A binder for this site must cover exposed methionine and leucine side chains while accommodating the lysines, arginines and aspartates around them. The target is a bacterial GatB/YqeY domain-containing protein, and the binder is a helical miniprotein of 94 residues. All structures and binding outcomes here come from computation, not experiment.

Target: MNLFDTISDEIKKAMLARDKVRLEALRGVKKEFLEAKTAKGASDELSDETATAILQKMVKQRKDSAEIYTTQGRADLAADELAQLRVIQEFLPAQLSSEELESAVQSIITETGAQSIKDMGKVMGVATRQLAGKAEGRAISEMVKKLLA

Starting binder: SDEFEGFFEAIIKKLAEKVDEAEDEDEIIKVFKELDELYVKLEEEFDKVMDKLEEKGDPDMAKKFEERMEKALDKIDELEKRLIKKRRRRRRRQ

Predicted complex (target, then binder):
């Protein structure tokens, strides 16, 4: 069962369970998937790679919104965004722990031959590609800075 | 329960006709909006009926109603798939 069909099934389950937050999040995902499936030049099937990229973007948007609401003193709205974010994350690969992220970035530093913060651009280019969907860009950049310091 | 099925069956049948009749991008987009609106309406009616059935303590009828709701959702998903295929065909010709 591809990810689009999985989301459609999950929407039905959320409707029957009367889970409003889950339903709202999943309907948003399906809307984005539908736009991708009907875009000019799109293949007949939505690839898992494209679907994952859409989900990653949606998670980042929800996280950015939650940070803004928190800064505005709107913890209620921030909580709503984070609740939707958690639903969306169910359909992404497991996120790396801090220890796993450190090990992955260290390996990349070793492979690229990076020796100092001057090499940060080289390391970030590789890390962003290899760790896409498994860690946030900010977390990756902070870990790279830490290990190259 | 029978009133729910009859009412939404009529709406679903009318939307199926609109899916079949939609020809240009604007008509197709309009039908996508109607399907989304129907989904919202189904959610609202499902909540109302389930609240009443829970108040009465009728778990057998609640389960039967859930099954009817699932079938209605399946029909809407089928219409959506037909509309997606139509939109993709139109865009390839454009």

Every change is made in the binder and judged against the parent, the best design so far.

## Trial 1: positions 47 and 73

Asp47His/Leu73Ile replaces an aspartate paired with target Arg18 and Lys20, and a leucine resting on target Lys12 and Met15. Predicted binding is essentially unchanged, so the parent stays. His47 lies against its old partners without salt bridges, while Ile73 also reaches target Leu16. Added nonpolar contact may offset the lost charge pairing.

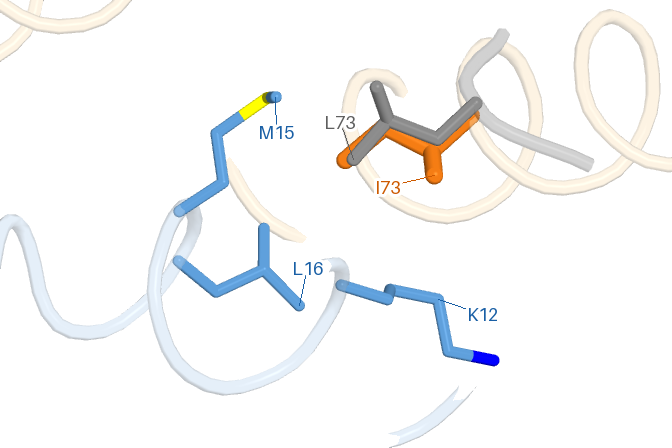
Leu73Ile beside target Lys12, Met15 and Leu16, with the old side chain gray, the new one orange and target residues blue. Here and below, any dashes link polar atoms that lie close in one sampled model; the text counts only contacts that most of the models share.

## Trial 2: positions 46 and 84

Phe46Trp/Ile84Leu alters residues that lie against target Leu16 and Arg18, and target Leu34, respectively. The predicted effect is neutral, and neither change is kept. Trp46 adds hydrogen bonds to the target backbone at Met15 and Leu16, and Leu84 extends to target Phe4 and Lys37. These extra contacts bring no evident advantage.

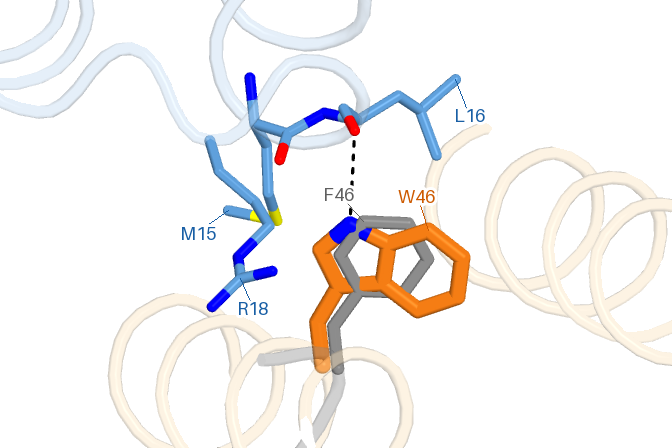
Phe46Trp with target Met15, Leu16 and Arg18.

## Trial 3: positions 54 and 69

In the parent, Glu54 pairs with target Arg18 and Met69 touches target Leu16. Glu54Gln/Met69Phe is predicted to leave binding much as it is, and is dropped. Gln54 holds Arg18 through a hydrogen bond and Phe69 shifts to target Met15, so similar contacts may be standing in for the old ones.

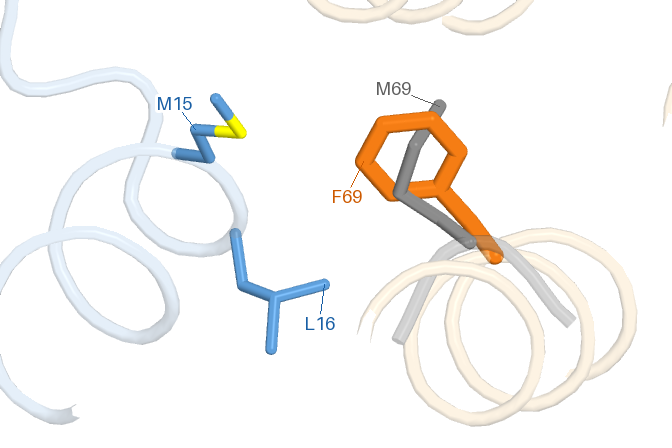
Met69Phe near target Met15 and Leu16.

## Trial 4: positions 54 and 74

Glu54Lys/Asp74Glu changes acids that form salt bridges with target Arg18 and Lys12, respectively. The parent stands, as the predicted effect is negligible. Lys54 makes no lasting contact and Glu74 only grazes Lys12. Both bridges seem dispensable, perhaps because solvent-exposed ion pairs contribute little and binder Asp47 and Asp51 still serve Arg18.

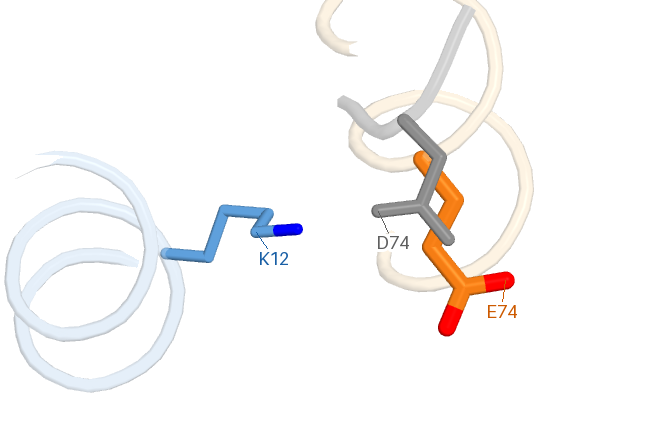
Asp74Glu with target Lys12.

## Trial 5: positions 54 and 92

Glu54Asp/Arg92Tyr shortens the acid facing target Arg18 and removes the arginine paired with target Asp44. No clear shift in binding is predicted, and the parent remains. Asp54 preserves its salt bridge, whereas Tyr92 loses touch with the target, suggesting that the bridge near the binder's end matters little.

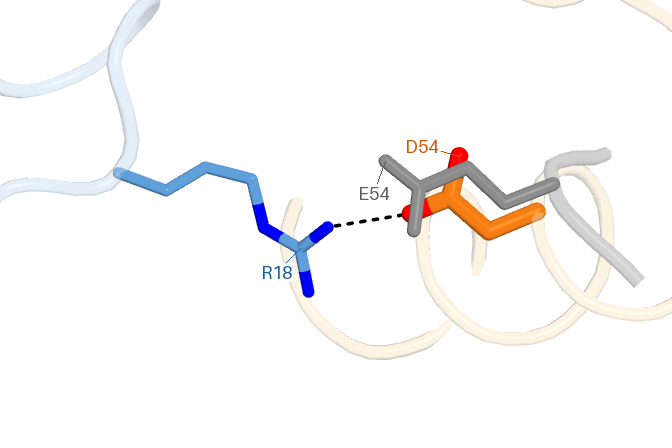
Glu54Asp with target Arg18.

## Trial 6: positions 81 and 91

Lys81Ile/Arg91Gln replaces a lysine that brushes target Asp5 and an arginine that leans on target Thr38 and hydrogen-bonds to its backbone. Predicted binding holds level, so both are set aside. Ile81 makes no sustained contact, but Gln91 retains the hydrogen bond, which apparently needs no positive charge.

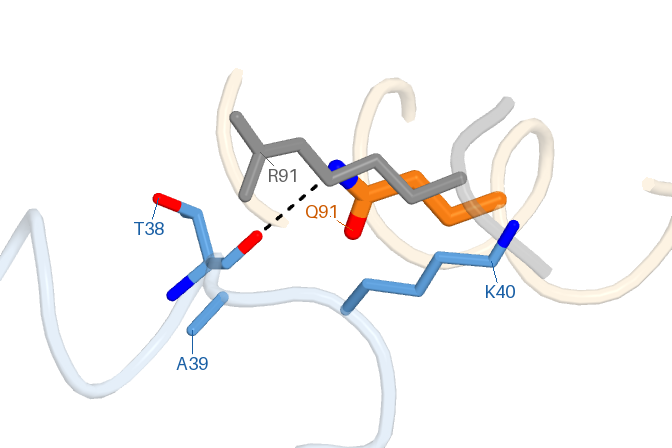
Arg91Gln beside target Thr38, Ala39 and Lys40.

## Trial 7: positions 36 and 43

Asp36Trp/Glu43Lys removes two acids: Asp36 pairs with target Arg27, while Glu43 pairs with target Lys20 and covers Met15 and Leu23. The combination is predicted to impair binding and is discarded. Trp36 only skims target Arg27 and Lys31. Lys43 keeps the nonpolar contacts, but both salt bridges vanish, as does the one between binder Asp47 and target Lys20. Making the binder more positive opposite this basic patch is the likely cost, though the two changes cannot be separated.

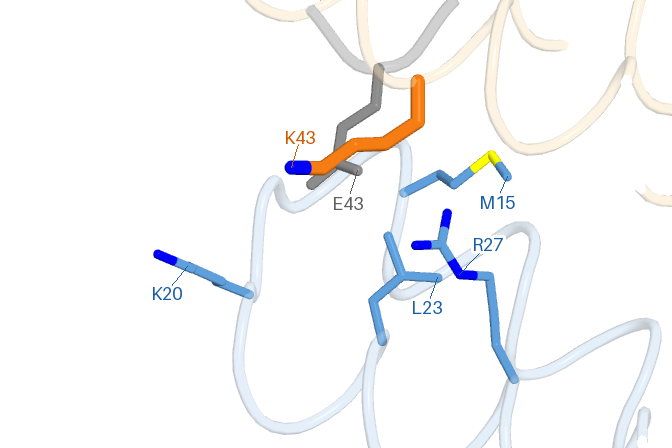
Glu43Lys among target Met15, Lys20, Leu23 and Arg27.

## Trial 8: positions 46 and 70

Phe46Arg/Glu70Asp changes the ring lying on target Leu16 and Arg18, along with a glutamate that also touches Leu16. The predicted effect is strongly negative, and the parent is retained. Arg46 hydrogen-bonds to the Leu16 backbone but brings positive charge close to Arg18. Asp70 gains a salt bridge with target Lys12, while binder Met69 loses Leu16. Repulsion and the loss of aromatic cover plausibly outweigh the gains, although Asp70 may share the blame.

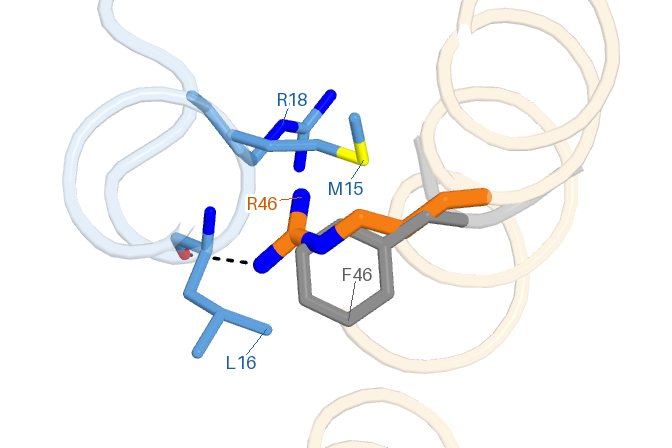
Phe46Arg with target Met15, Leu16 and Arg18.

## Trial 9: positions 36 and 43

Asp36Glu/Glu43Asn revisits the acids paired with target Arg27 and Lys20. Binding is predicted to stay about the same, and the parent is unchanged. Glu36 keeps its salt bridge, while Asn43 touches only target Met15. An acid at 43 thus seems optional, which points to the lost acid or added bulk at 36, or the positive charge at 43, as the trouble in trial 7.

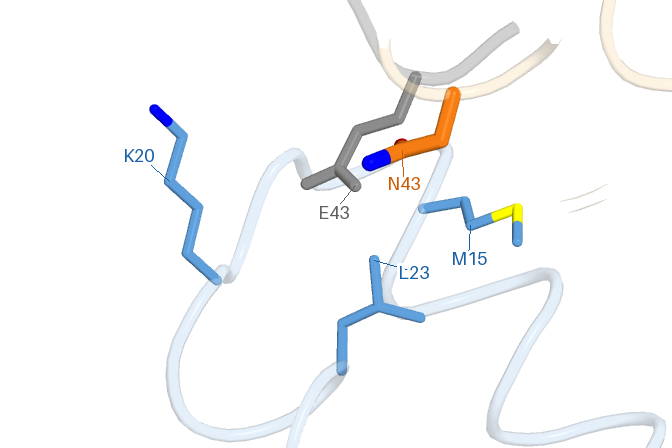
Glu43Asn near target Met15, Lys20 and Leu23.

## Trial 10: positions 88 and 94

Arg88Lys/Gln94Ser swaps an arginine that pairs with target Asp44 and sits close to the like-charged Lys37, plus a terminal glutamine with no regular partner. With no appreciable effect predicted, neither is adopted. Lys88 keeps the salt bridge and hydrogen-bonds to the target backbone at Ser43 and Asp44, so either base appears adequate. Ser94 remains free.

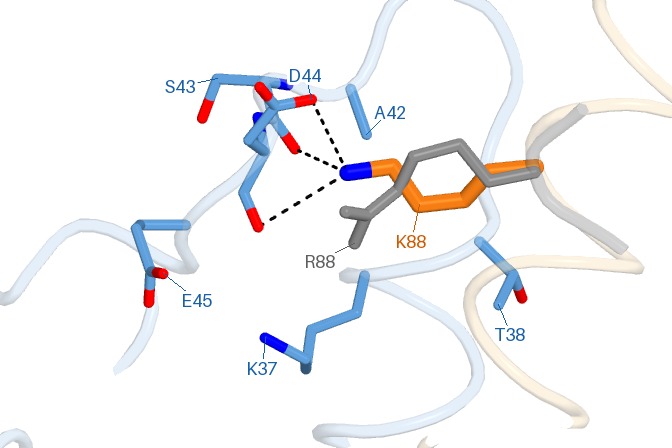
Arg88Lys with target Lys37, Thr38, Ser43 and Asp44.

## Trial 11: positions 46 and 87

Phe46Tyr/Arg87Val adds a hydroxyl to the ring on target Leu16 and Arg18, and replaces an arginine that touches and hydrogen-bonds to target Thr38. This pair is predicted to boost binding and becomes the parent. Tyr46 keeps the ring's contacts and adds a hydrogen bond to the Leu16 backbone, while Val87 makes only nonpolar contact with Thr38. Trp46 and Arg46 also bonded to that backbone without a gain, so the bond alone is an incomplete explanation. Shedding positive charge at 87 may also help.

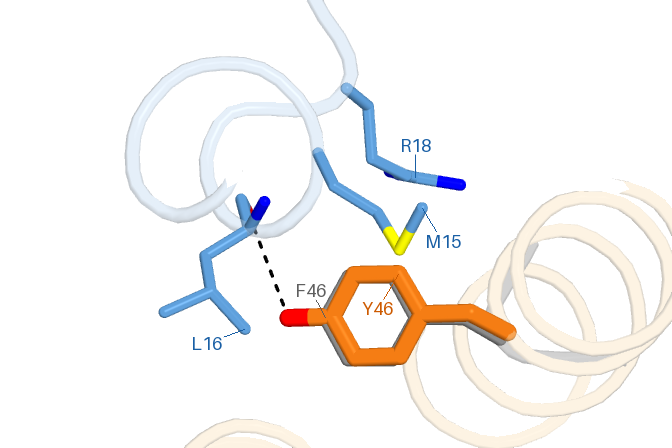
Phe46Tyr with target Met15, Leu16 and Arg18.

## Trial 12: positions 77 and 91

Asp77Phe/Arg91Asn replaces the partner of target Lys30 and an arginine that now touches target Lys40 while bonding to the Thr38 backbone. The predicted effect is close to nil, so the parent carries on. Phe77 settles against target Ser8, and Asn91 only brushes target Thr38 and Ala39. Neither lost polar contact looks essential.

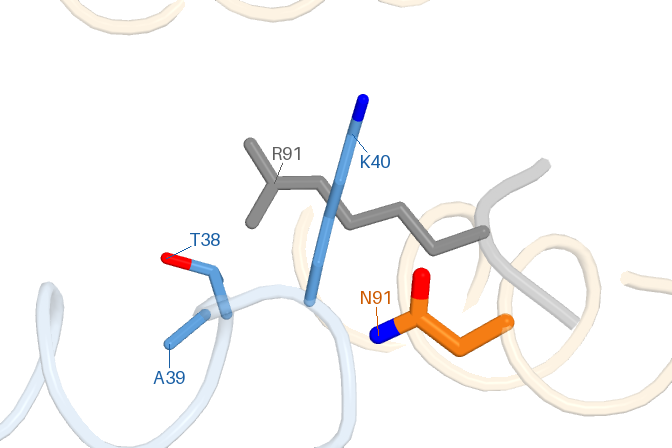
Arg91Asn beside target Thr38, Ala39 and Lys40.

## Trial 13: positions 39 and 91

Tyr39Phe/Arg91Gln changes a tyrosine whose contact in this parent is target Met15, and the arginine at target Thr38 and Lys40. The predicted effect is positive, and both changes are carried forward. Phe39 nestles among target Ile11, Met15, Leu23 and Arg27, and binder Tyr46 and Met69 also reach Met15. Gln91 hydrogen-bonds to the target backbone at Thr38 and Ala39. Without a hydroxyl, the ring probably fits this largely nonpolar patch better. Gln91 brought no gain in trial 6, but its parent and companion change differed, so the credit remains uncertain.

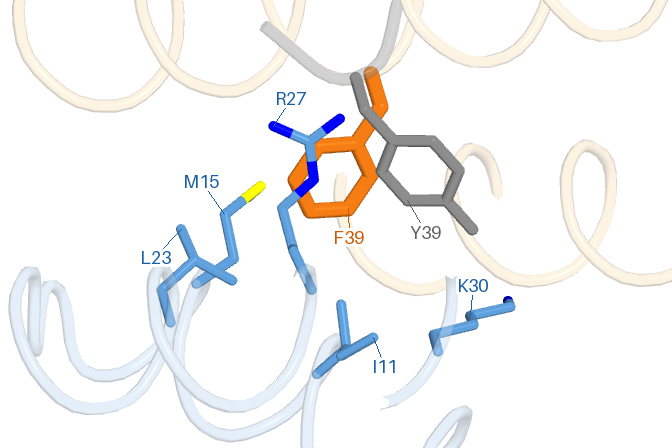
Tyr39Phe among target Ile11, Met15, Leu23, Arg27 and Lys30.

## Trial 14: positions 74 and 88

Asp74Asn/Arg88Lys alters the acid paired with target Lys12 and an arginine that now rests on target Asp44 and bonds to the backbone of Lys37 and Ser43. It is predicted neither to improve nor to diminish binding, and the parent stays. Asn74 hydrogen-bonds to Lys12 and Lys88 reproduces the arginine's contacts, consistent with the tolerance seen earlier at both positions.

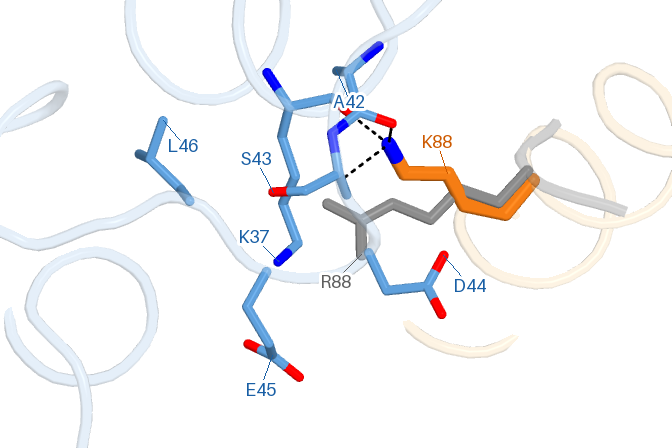
Arg88Lys with target Lys37, Ser43 and Asp44.

## Trial 15: positions 29 and 81

Ile29Arg/Lys81Leu replaces an isoleucine outside the interface and a lysine now paired with target Asp5. Predicted binding hardly moves, and neither change is retained. Arg29 finds no partner and Leu81 merely grazes target Phe4, suggesting another expendable salt bridge.

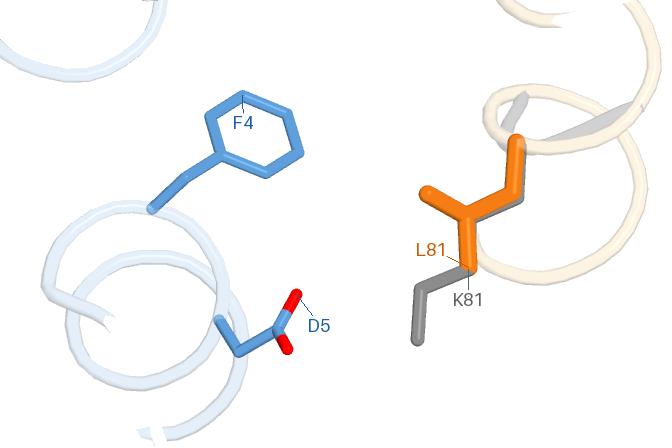
Lys81Leu near target Phe4 and Asp5.

## The resulting design

The best design comes from trial 13 and carries Tyr39Phe/Phe46Tyr/Arg87Val/Arg91Gln. It is predicted to improve binding over the start, and its interface is modelled with confidence.

Final binder: SDEFEGFFEAIIKKLAEKVDEAEDEDEIIKVFKELDELFVKLEEEYDKVMDKLEEKGDPDMAKKFEERMEKALDKIDELEKRLIKKVRRRQRRQ

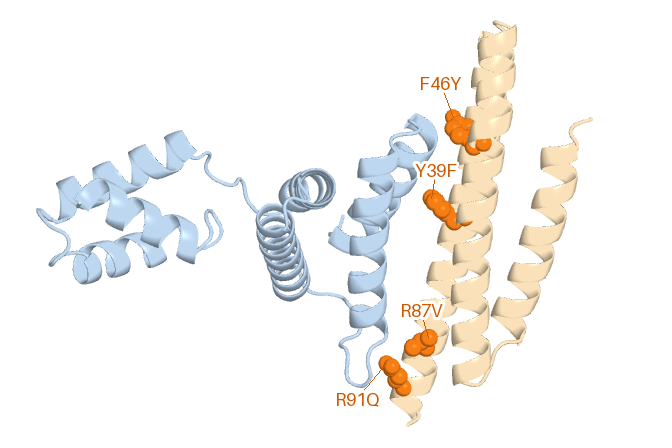
The final complex, with the target pale blue, the binder pale orange and side chains that differ from the start as orange spheres.

## What the target wants

The predictions favor nonpolar cover over target Met15 and Leu16, supplied by binder Phe39, Tyr46, Met69 and Leu73, with aromatic rings at 39 and 46. Farther along, they favor binder Ile84 or leucine against target Leu34, and Val87 with Gln91 at target Thr38, the glutamine reaching the backbone. Arginine or lysine serves at binder position 88.

Around this core, binder acids at 36, 43, 47 and 51 complement target Arg27, Lys20 and Arg18. Salt bridges from binder positions 43, 47, 54, 74, 77, 81 and 92 each appear replaceable. The combinations to avoid put positive charge at binder position 43 or 46, facing target Lys20 or Arg18. The first also trades the acid at 36 for a bulky ring, so aspartate or glutamate is the safer choice there.